# Refining a minibinder against a bacterial phosphotyrosine phosphatase domain

The target was a bacterial phosphotyrosine protein phosphatase I domain-containing protein.

Target sequence: MPNILFVCLGNICRSPAAEAYFRHHVQERDLDHAFCIDSAGTGGWHAGEPADARMRSAAQQRGVEISSHARQIASSDADADLIVVMDKANHKDVTDLPWVEPSRVRCLLEFHPETARTEVPDPYYDGTEAFDLVLDLVDTATCALLDYLQERELV

Starting binder: QSLSEAELEKVRRVFRENYGIDVEEPENAQAVELVLSRLEQNKKFRRYSSRQRLDMFMAALEKYLLAGEGREEFLEYFLERHQ

The predicted pose of the binder on its target:
């Protein structure tokens, strides 16, 4: 059963959204028994907090519930089969951890079939449009990630 | 290292839009200075990138301004956890 870990800086906006959308796509395909799905942050200063209320509200309007609470990535995450990061800074911070196998670390937008973007932008300091952009990117990219995993028969 | 004026403007925007708090009011401005001064004494904070410093500062300030009673004890706990 593959362990998929989504990672951003704070674990309150981007990685919670990616976790929730991947879980949503998995559930829509009746594959929720096939995956362990989680998220974490490279920074720990939001630990214990729910996802950002603006992100939760924007996702809820699209029928997706974000119920995660922030935590910092830890050595217990060495069991992740795939670590999916949101941007290049996340990638560097994760691969610098001594217990991380770099070949297991992928950027989320590598899977997005259409966008020219290589990074999911951090919406925290921006207006409402930034949250909707993140959700659009995450929705499409996590759907394509699930397609990728099914094609490799990892489920 | 102090936050840039551009970074401080991001903080003002978030507090205004999310909490209806004007961080330039005197009592809130004092809190901003206190939290930043305490974080600048933290070794991890000084080694972080600008993006990490801004996010850590924002998280600390948010908790401090929203905590009400016990805010200083909370700030000490936050700093100890992240040193």

All structures here came from computer models, and the effects on binding were predicted from those models rather than measured.

## Round 1: M58D

Binder Met58, in helix 4, lay against target Tyr124 and Tyr125. Replacing it with aspartate was predicted to be very harmful. No reliable binding pose emerged, probably because a short, charged side chain is a poor substitute for methionine against aromatic rings.

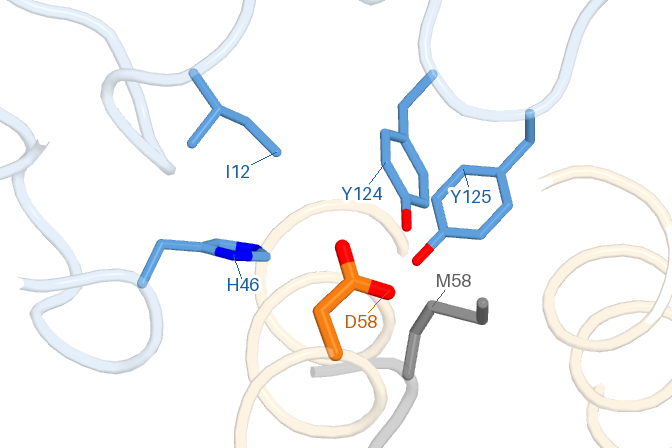
M58D overlaid on the earlier pose, with the old side chain gray, the new one orange and target residues, including Tyr124 and Tyr125, blue. Throughout, dashed lines are the polar contacts of just the one model drawn; some don't hold up in repeat predictions, and the text doesn't count them.

## Round 2: D55V

Binder Asp55, also in helix 4, touched target Leu9, Trp45 and Tyr125, hydrogen-bonded to that tyrosine and sat near the negative Asp122. With valine, predicted affinity fell. The binder could not be placed with confidence, suggesting that removing the charge did not make up for losing a polar group.

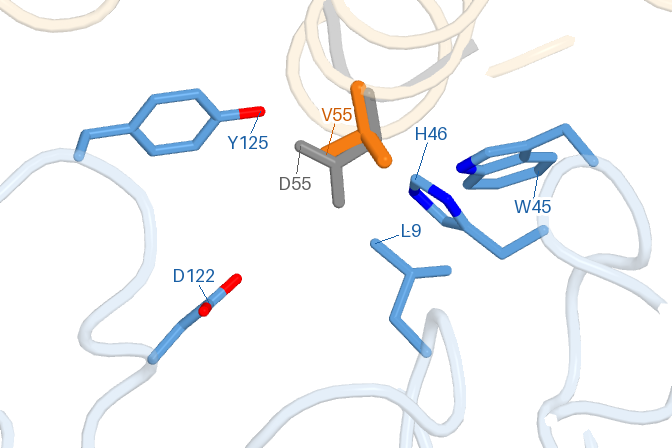
D55V among target Leu9, Trp45, Asp122 and Tyr125.

## Round 3: D55S

The same Asp55, between target Trp45 and Tyr125 and close to Asp122, became serine. Predicted affinity rose sharply, making this the running best. Ser55 still touched target Leu9 and Trp45 and now hydrogen-bonded to Trp45. It likely relieved charge repulsion while preserving hydrogen bonding. Binder Glu62 also lost its unfavorable proximity to target Glu49.

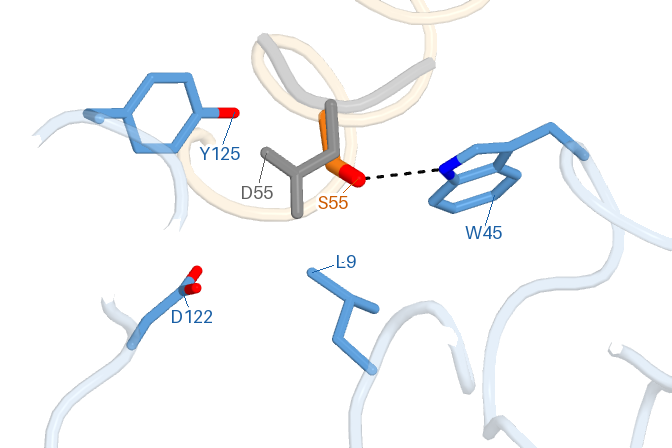
D55S with target Leu9, Trp45, Asp122 and Tyr125.

## Round 4: Y48E/S55T/K63L

The binder's loop residue Tyr48 and its Ser55 both contacted target Trp45, while Lys63 in helix 4 formed a salt bridge with target Glu49. The combination was predicted to diminish binding greatly and gave no dependable pose. Losing ring packing, losing the salt bridge or adding a branch at position 55 could each be responsible.

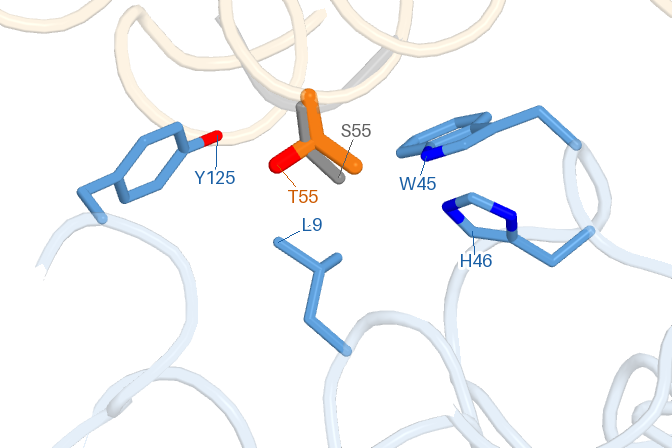
S55T overlaid on the earlier pose, near target Leu9, Trp45 and His46.

## Round 5: K10N/L54E/E62L

Binder Lys10 (helix 1) and Leu54 (helix 4) rested on target Tyr125, and binder Glu62 hydrogen-bonded to target Tyr124. Predicted affinity dropped steeply with these replacements. Asn10 and Glu54 only grazed Tyr125, Leu62 made no lasting contact, and binder Met58 slipped off Tyr124. Together they seem to have loosened the grip on the tyrosine pair.

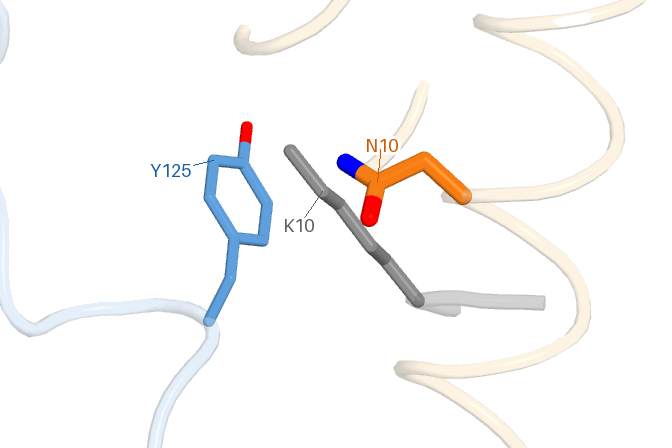
K10N beside target Tyr125.

## Round 6: V14Y/S55H/H82Q

In the binder, Val14 of helix 1 touched target Tyr125, Ser55 bonded to target Trp45, and His82 near the C terminus touched target Gly44 and Trp45. The set was predicted to be harmless but offered no gain, so it was not kept. Tyr14 met target Tyr124, and Gln82 stayed on Trp45. His55 contacted target Leu9, Trp45 and Tyr124 and hydrogen-bonded to His46, suggesting that a larger polar residue can fit there.

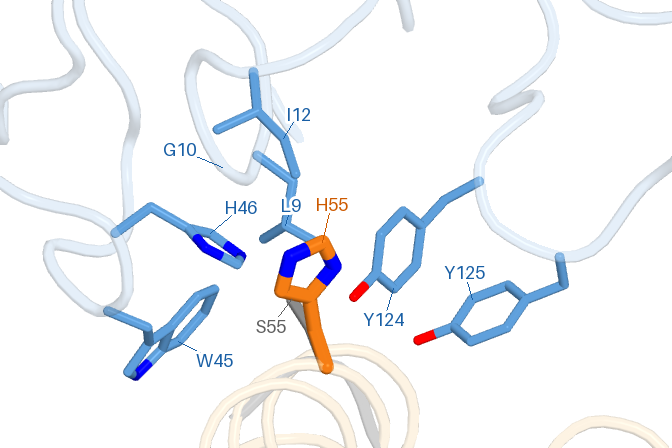
S55H amid target Leu9, Trp45, His46 and Tyr124.

## Round 7: K44L

Binder Lys44, in helix 3, had no consistent contact with the target. Leucine there was predicted to be strongly harmful. It made no stable contact either, and the hydrogen bond from binder Glu62 to target Tyr124 disappeared. The contacts do not readily explain so large a drop.

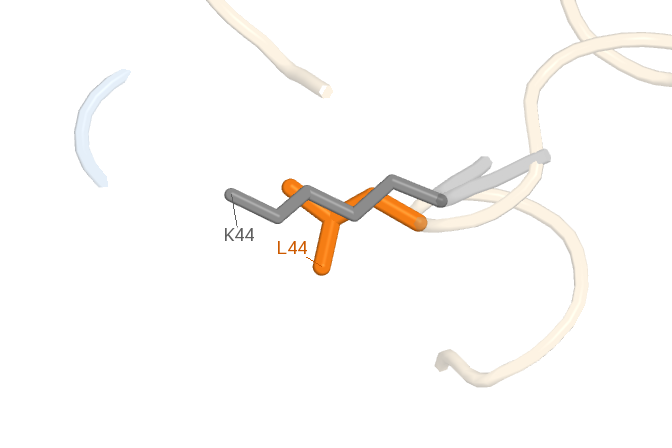
K44L, with no target residue near enough to draw.

## Round 8: K10Q/R13Y/A59M

On binder helix 1, Lys10 leaned on target Tyr125 and Arg13 brushed it; on helix 4, Ala59 met target Trp45. Changing all three lowered predicted affinity substantially. No convincing pose remained. Methionine may have crowded the tryptophan, though the helix 1 replacements could also be to blame.

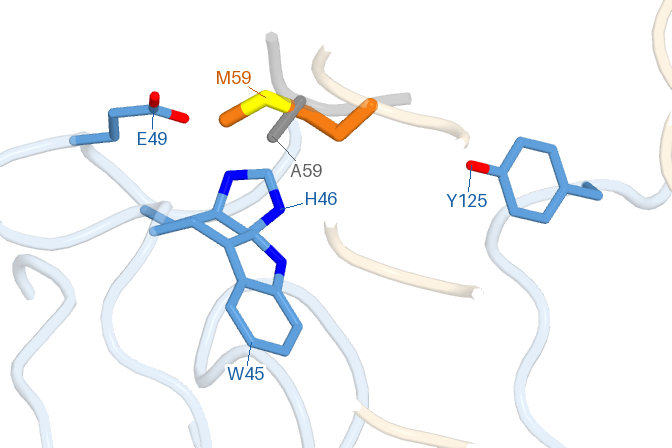
A59M near target Trp45, His46 and Glu49.

## Round 9: R51Q

Binder Arg51, in helix 4, formed a salt bridge with target Asp87 but lay near the target's positive Arg14. Glutamine left predicted affinity essentially unchanged, and arginine was retained. Gln51 only skimmed target Leu9, Asp87 and Ala89, so the lost attraction and lost repulsion may have canceled.

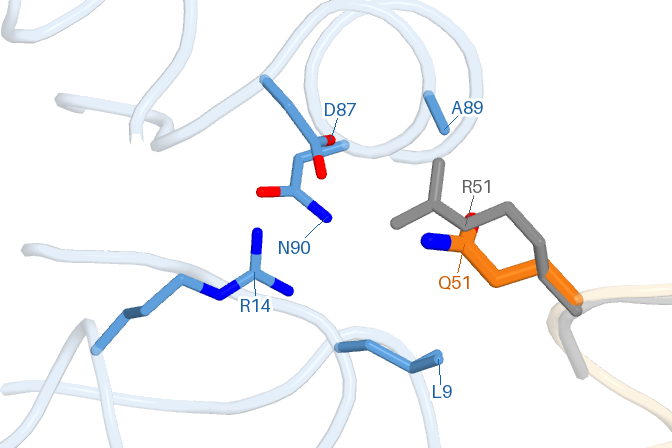
R51Q with target Leu9, Arg14, Asp87 and Ala89.

## Round 10: R51G/S55K/K63E

Binder Arg51 and Lys63 paired with target Asp87 and Glu49, respectively, and Ser55 bonded to target Trp45. These replacements were predicted to diminish binding severely, and the pose became uncertain. Glycine can destabilize a helix, Lys55 would put charge beside hydrophobic groups, and Glu63 could repel Glu49, but their effects cannot be separated.

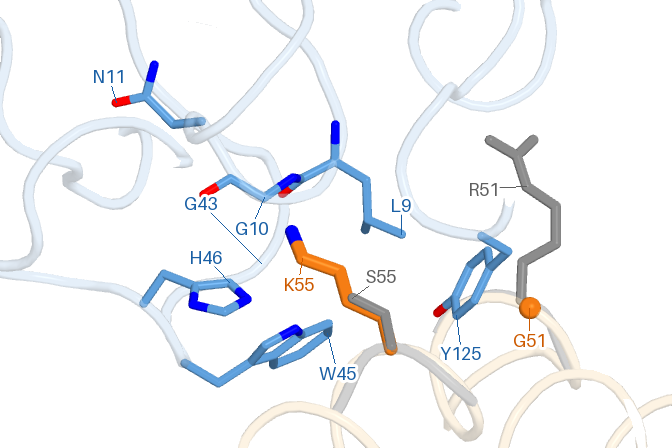
S55K and R51G overlaid on the earlier pose, near target Leu9, Trp45 and Tyr125.

## Round 11: V14S

Binder Val14 sat against target Tyr125. Serine was predicted to be harmless, and the running best stood. Ser14 made only glancing contact with target Tyr124 and Tyr125, while binder Ser55 gained a backbone hydrogen bond to Tyr125. Valine's packing therefore appears dispensable.

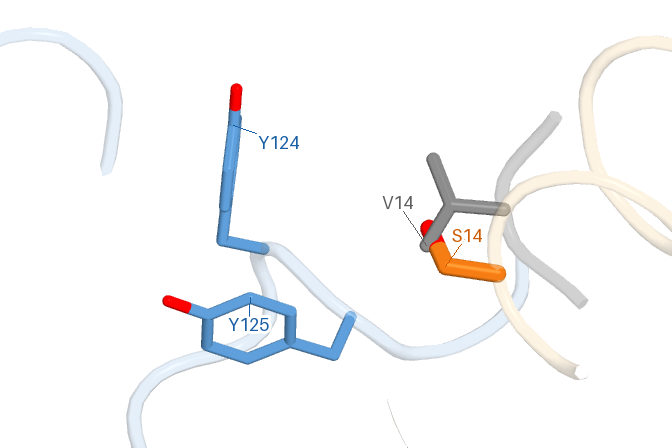
V14S beside target Tyr124 and Tyr125.

## Round 12: M58D

In the Ser55 design, binder Met58 still covered target Tyr124 and Tyr125. Predicted affinity fell heavily with aspartate. As in round 1, no trustworthy pose was found, supporting the idea that these rings prefer a nonpolar partner here.

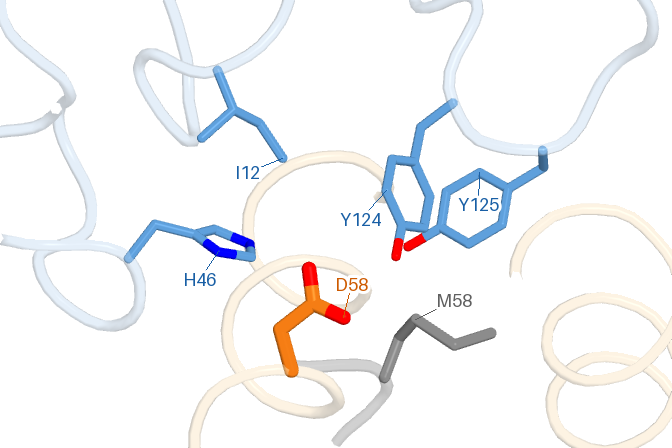
M58D overlaid on the earlier pose, with target Ile12, His46, Tyr124 and Tyr125.

## Round 13: E5D/H82N

Binder Glu5, in helix 1, had no regular target contact, whereas His82 touched target Gly44 and Trp45. The pair was predicted to be harmful. Asp5 remained uninvolved, and Asn82 kept only Trp45. Binder Tyr48 and Gln52 gained contacts, but Ser55 lost its hydrogen bond and Lys10 and Ala59 lost their packing, which may have outweighed those gains.

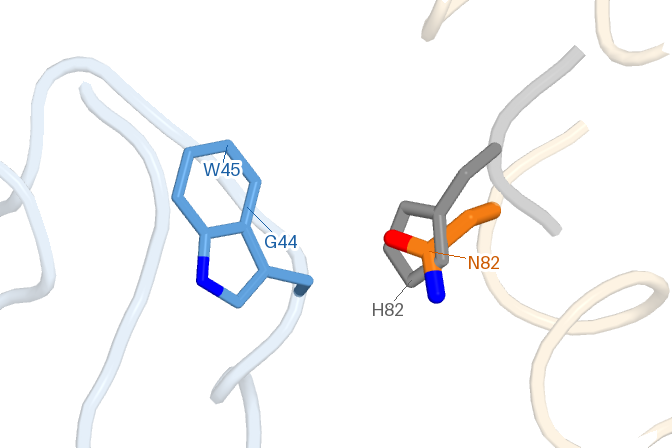
H82N next to target Gly44 and Trp45.

## Round 14: Y48D/S55H

Binder Tyr48 and Ser55 both bordered target Trp45. Replacing them was predicted to be highly harmful, and the model settled on no clear pose. Since His55 was tolerated in round 6, albeit with other replacements, suspicion falls mainly on the new negative charge and lost ring at position 48.

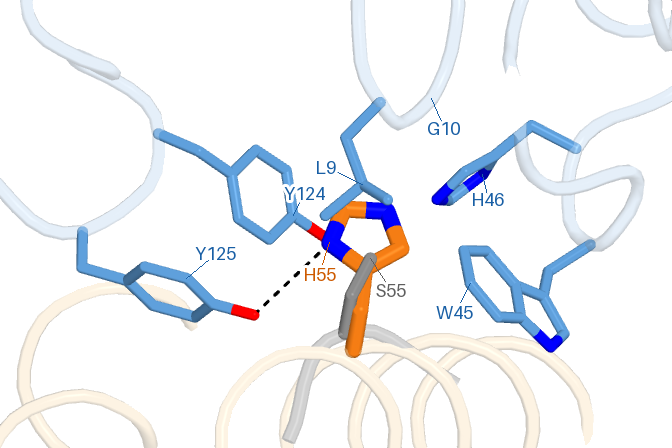
S55H with target Leu9, Trp45, His46 and Tyr125.

## Round 15: S55E

Binder Ser55 touched target Leu9 and hydrogen-bonded to Trp45. With glutamate, predicted affinity plunged. Glu55 touched both residues but lacked the hydrogen bond and returned negative charge to the vicinity of target Asp122. Binder Lys10, Leu54 and Met58 also lost contacts with the target's tyrosine pair. This fits repulsion having been a liability of the original aspartate.

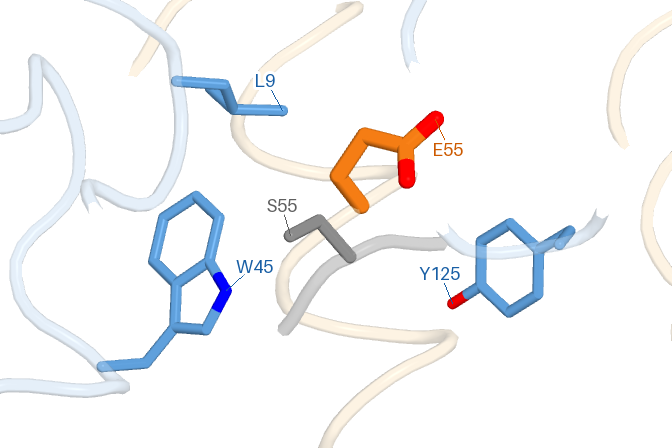
S55E among target Leu9, Trp45 and Tyr125.

## Round 16: N18Q/Y48I/H82N

Binder Asn18, in helix 1, touched target Arg54, while Tyr48 and His82 flanked target Trp45. The trio was predicted to boost binding and became the running best. Gln18 added a hydrogen bond to Arg54, Ile48 and Asn82 stayed on Trp45, and binder Gln52 picked up target Leu9. Glutamine's longer reach and isoleucine's nonpolar surface are plausible contributors, but neither was tested alone.

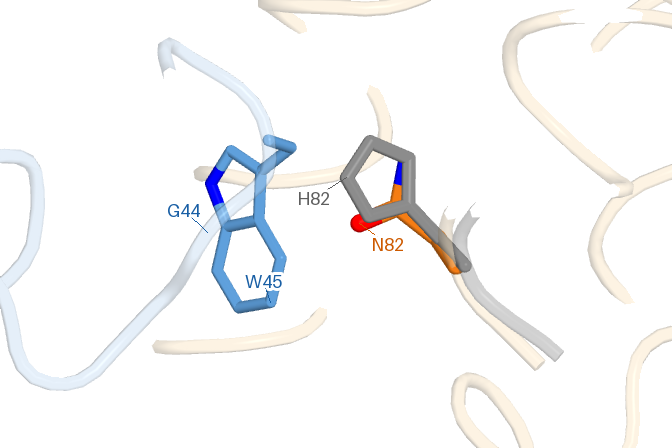
H82N alongside target Gly44 and Trp45.

## Round 17: L34Y/K44L

Binder Leu34, in helix 2, had no sustained target contact, and Lys44 now lightly brushed target Trp45. The two replacements were predicted to be helpful and were kept. Tyr34 stayed off the interface, while Leu44 settled against Trp45, unlike in round 7. Nearby Ile48 may have made room for that contact, although an indirect contribution from Tyr34 cannot be excluded.

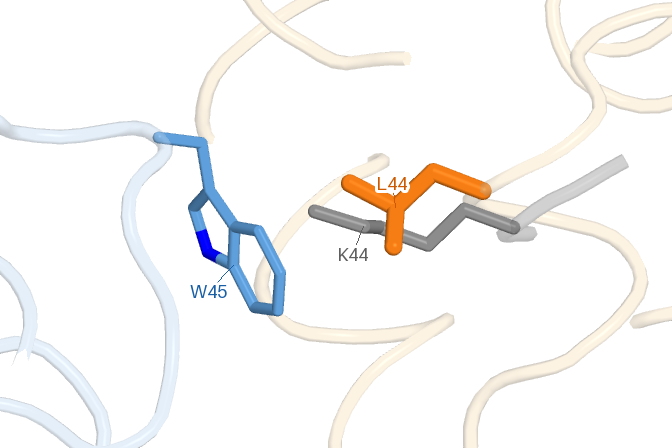
K44L beside target Trp45.

## The overall best design

The round 17 design was the overall best, with predicted binding far stronger than at the start and a confidently modeled interface. It carried N18Q/L34Y/K44L/Y48I/D55S/H82N.

Final binder: QSLSEAELEKVRRVFREQYGIDVEEPENAQAVEYVLSRLEQNKLFRRISSRQRLSMFMAALEKYLLAGEGREEFLEYFLERNQ

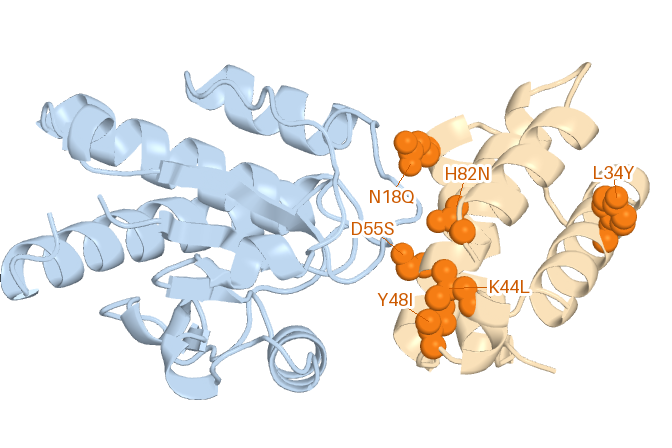
The final complex, with the target pale blue, the binder pale orange and side chains that differ from the start as orange spheres.

## What this target wants

The predictions favored surrounding target Trp45 with uncharged, mostly nonpolar side chains: binder Leu44, Ile48, Gln52, Ser55, Met56, Ala59, Phe78 and Asn82. The clearest preference was at position 55, for a neutral hydrogen-bonding residue, with serine faring best. Leu44 appeared to depend on its context.

At target Tyr124 and Tyr125, the predictions favored hydrophobic binder Met58, probably supported by Leu54, Lys10 and the Glu62 hydrogen bond. Around these aromatic patches, binder Gln18, Arg13 and Lys63 supplied polar partners for target Arg54, Asp126 and Glu49, respectively. Binder positions 14 and 51 tolerated change.

The predictions argued most directly against acidic residues at binder positions 55 and 58 and valine at 55. Acids at 48 or 54, bulk at 59 and loss of Lys63 also looked unfavorable, though that evidence came only from combined replacements.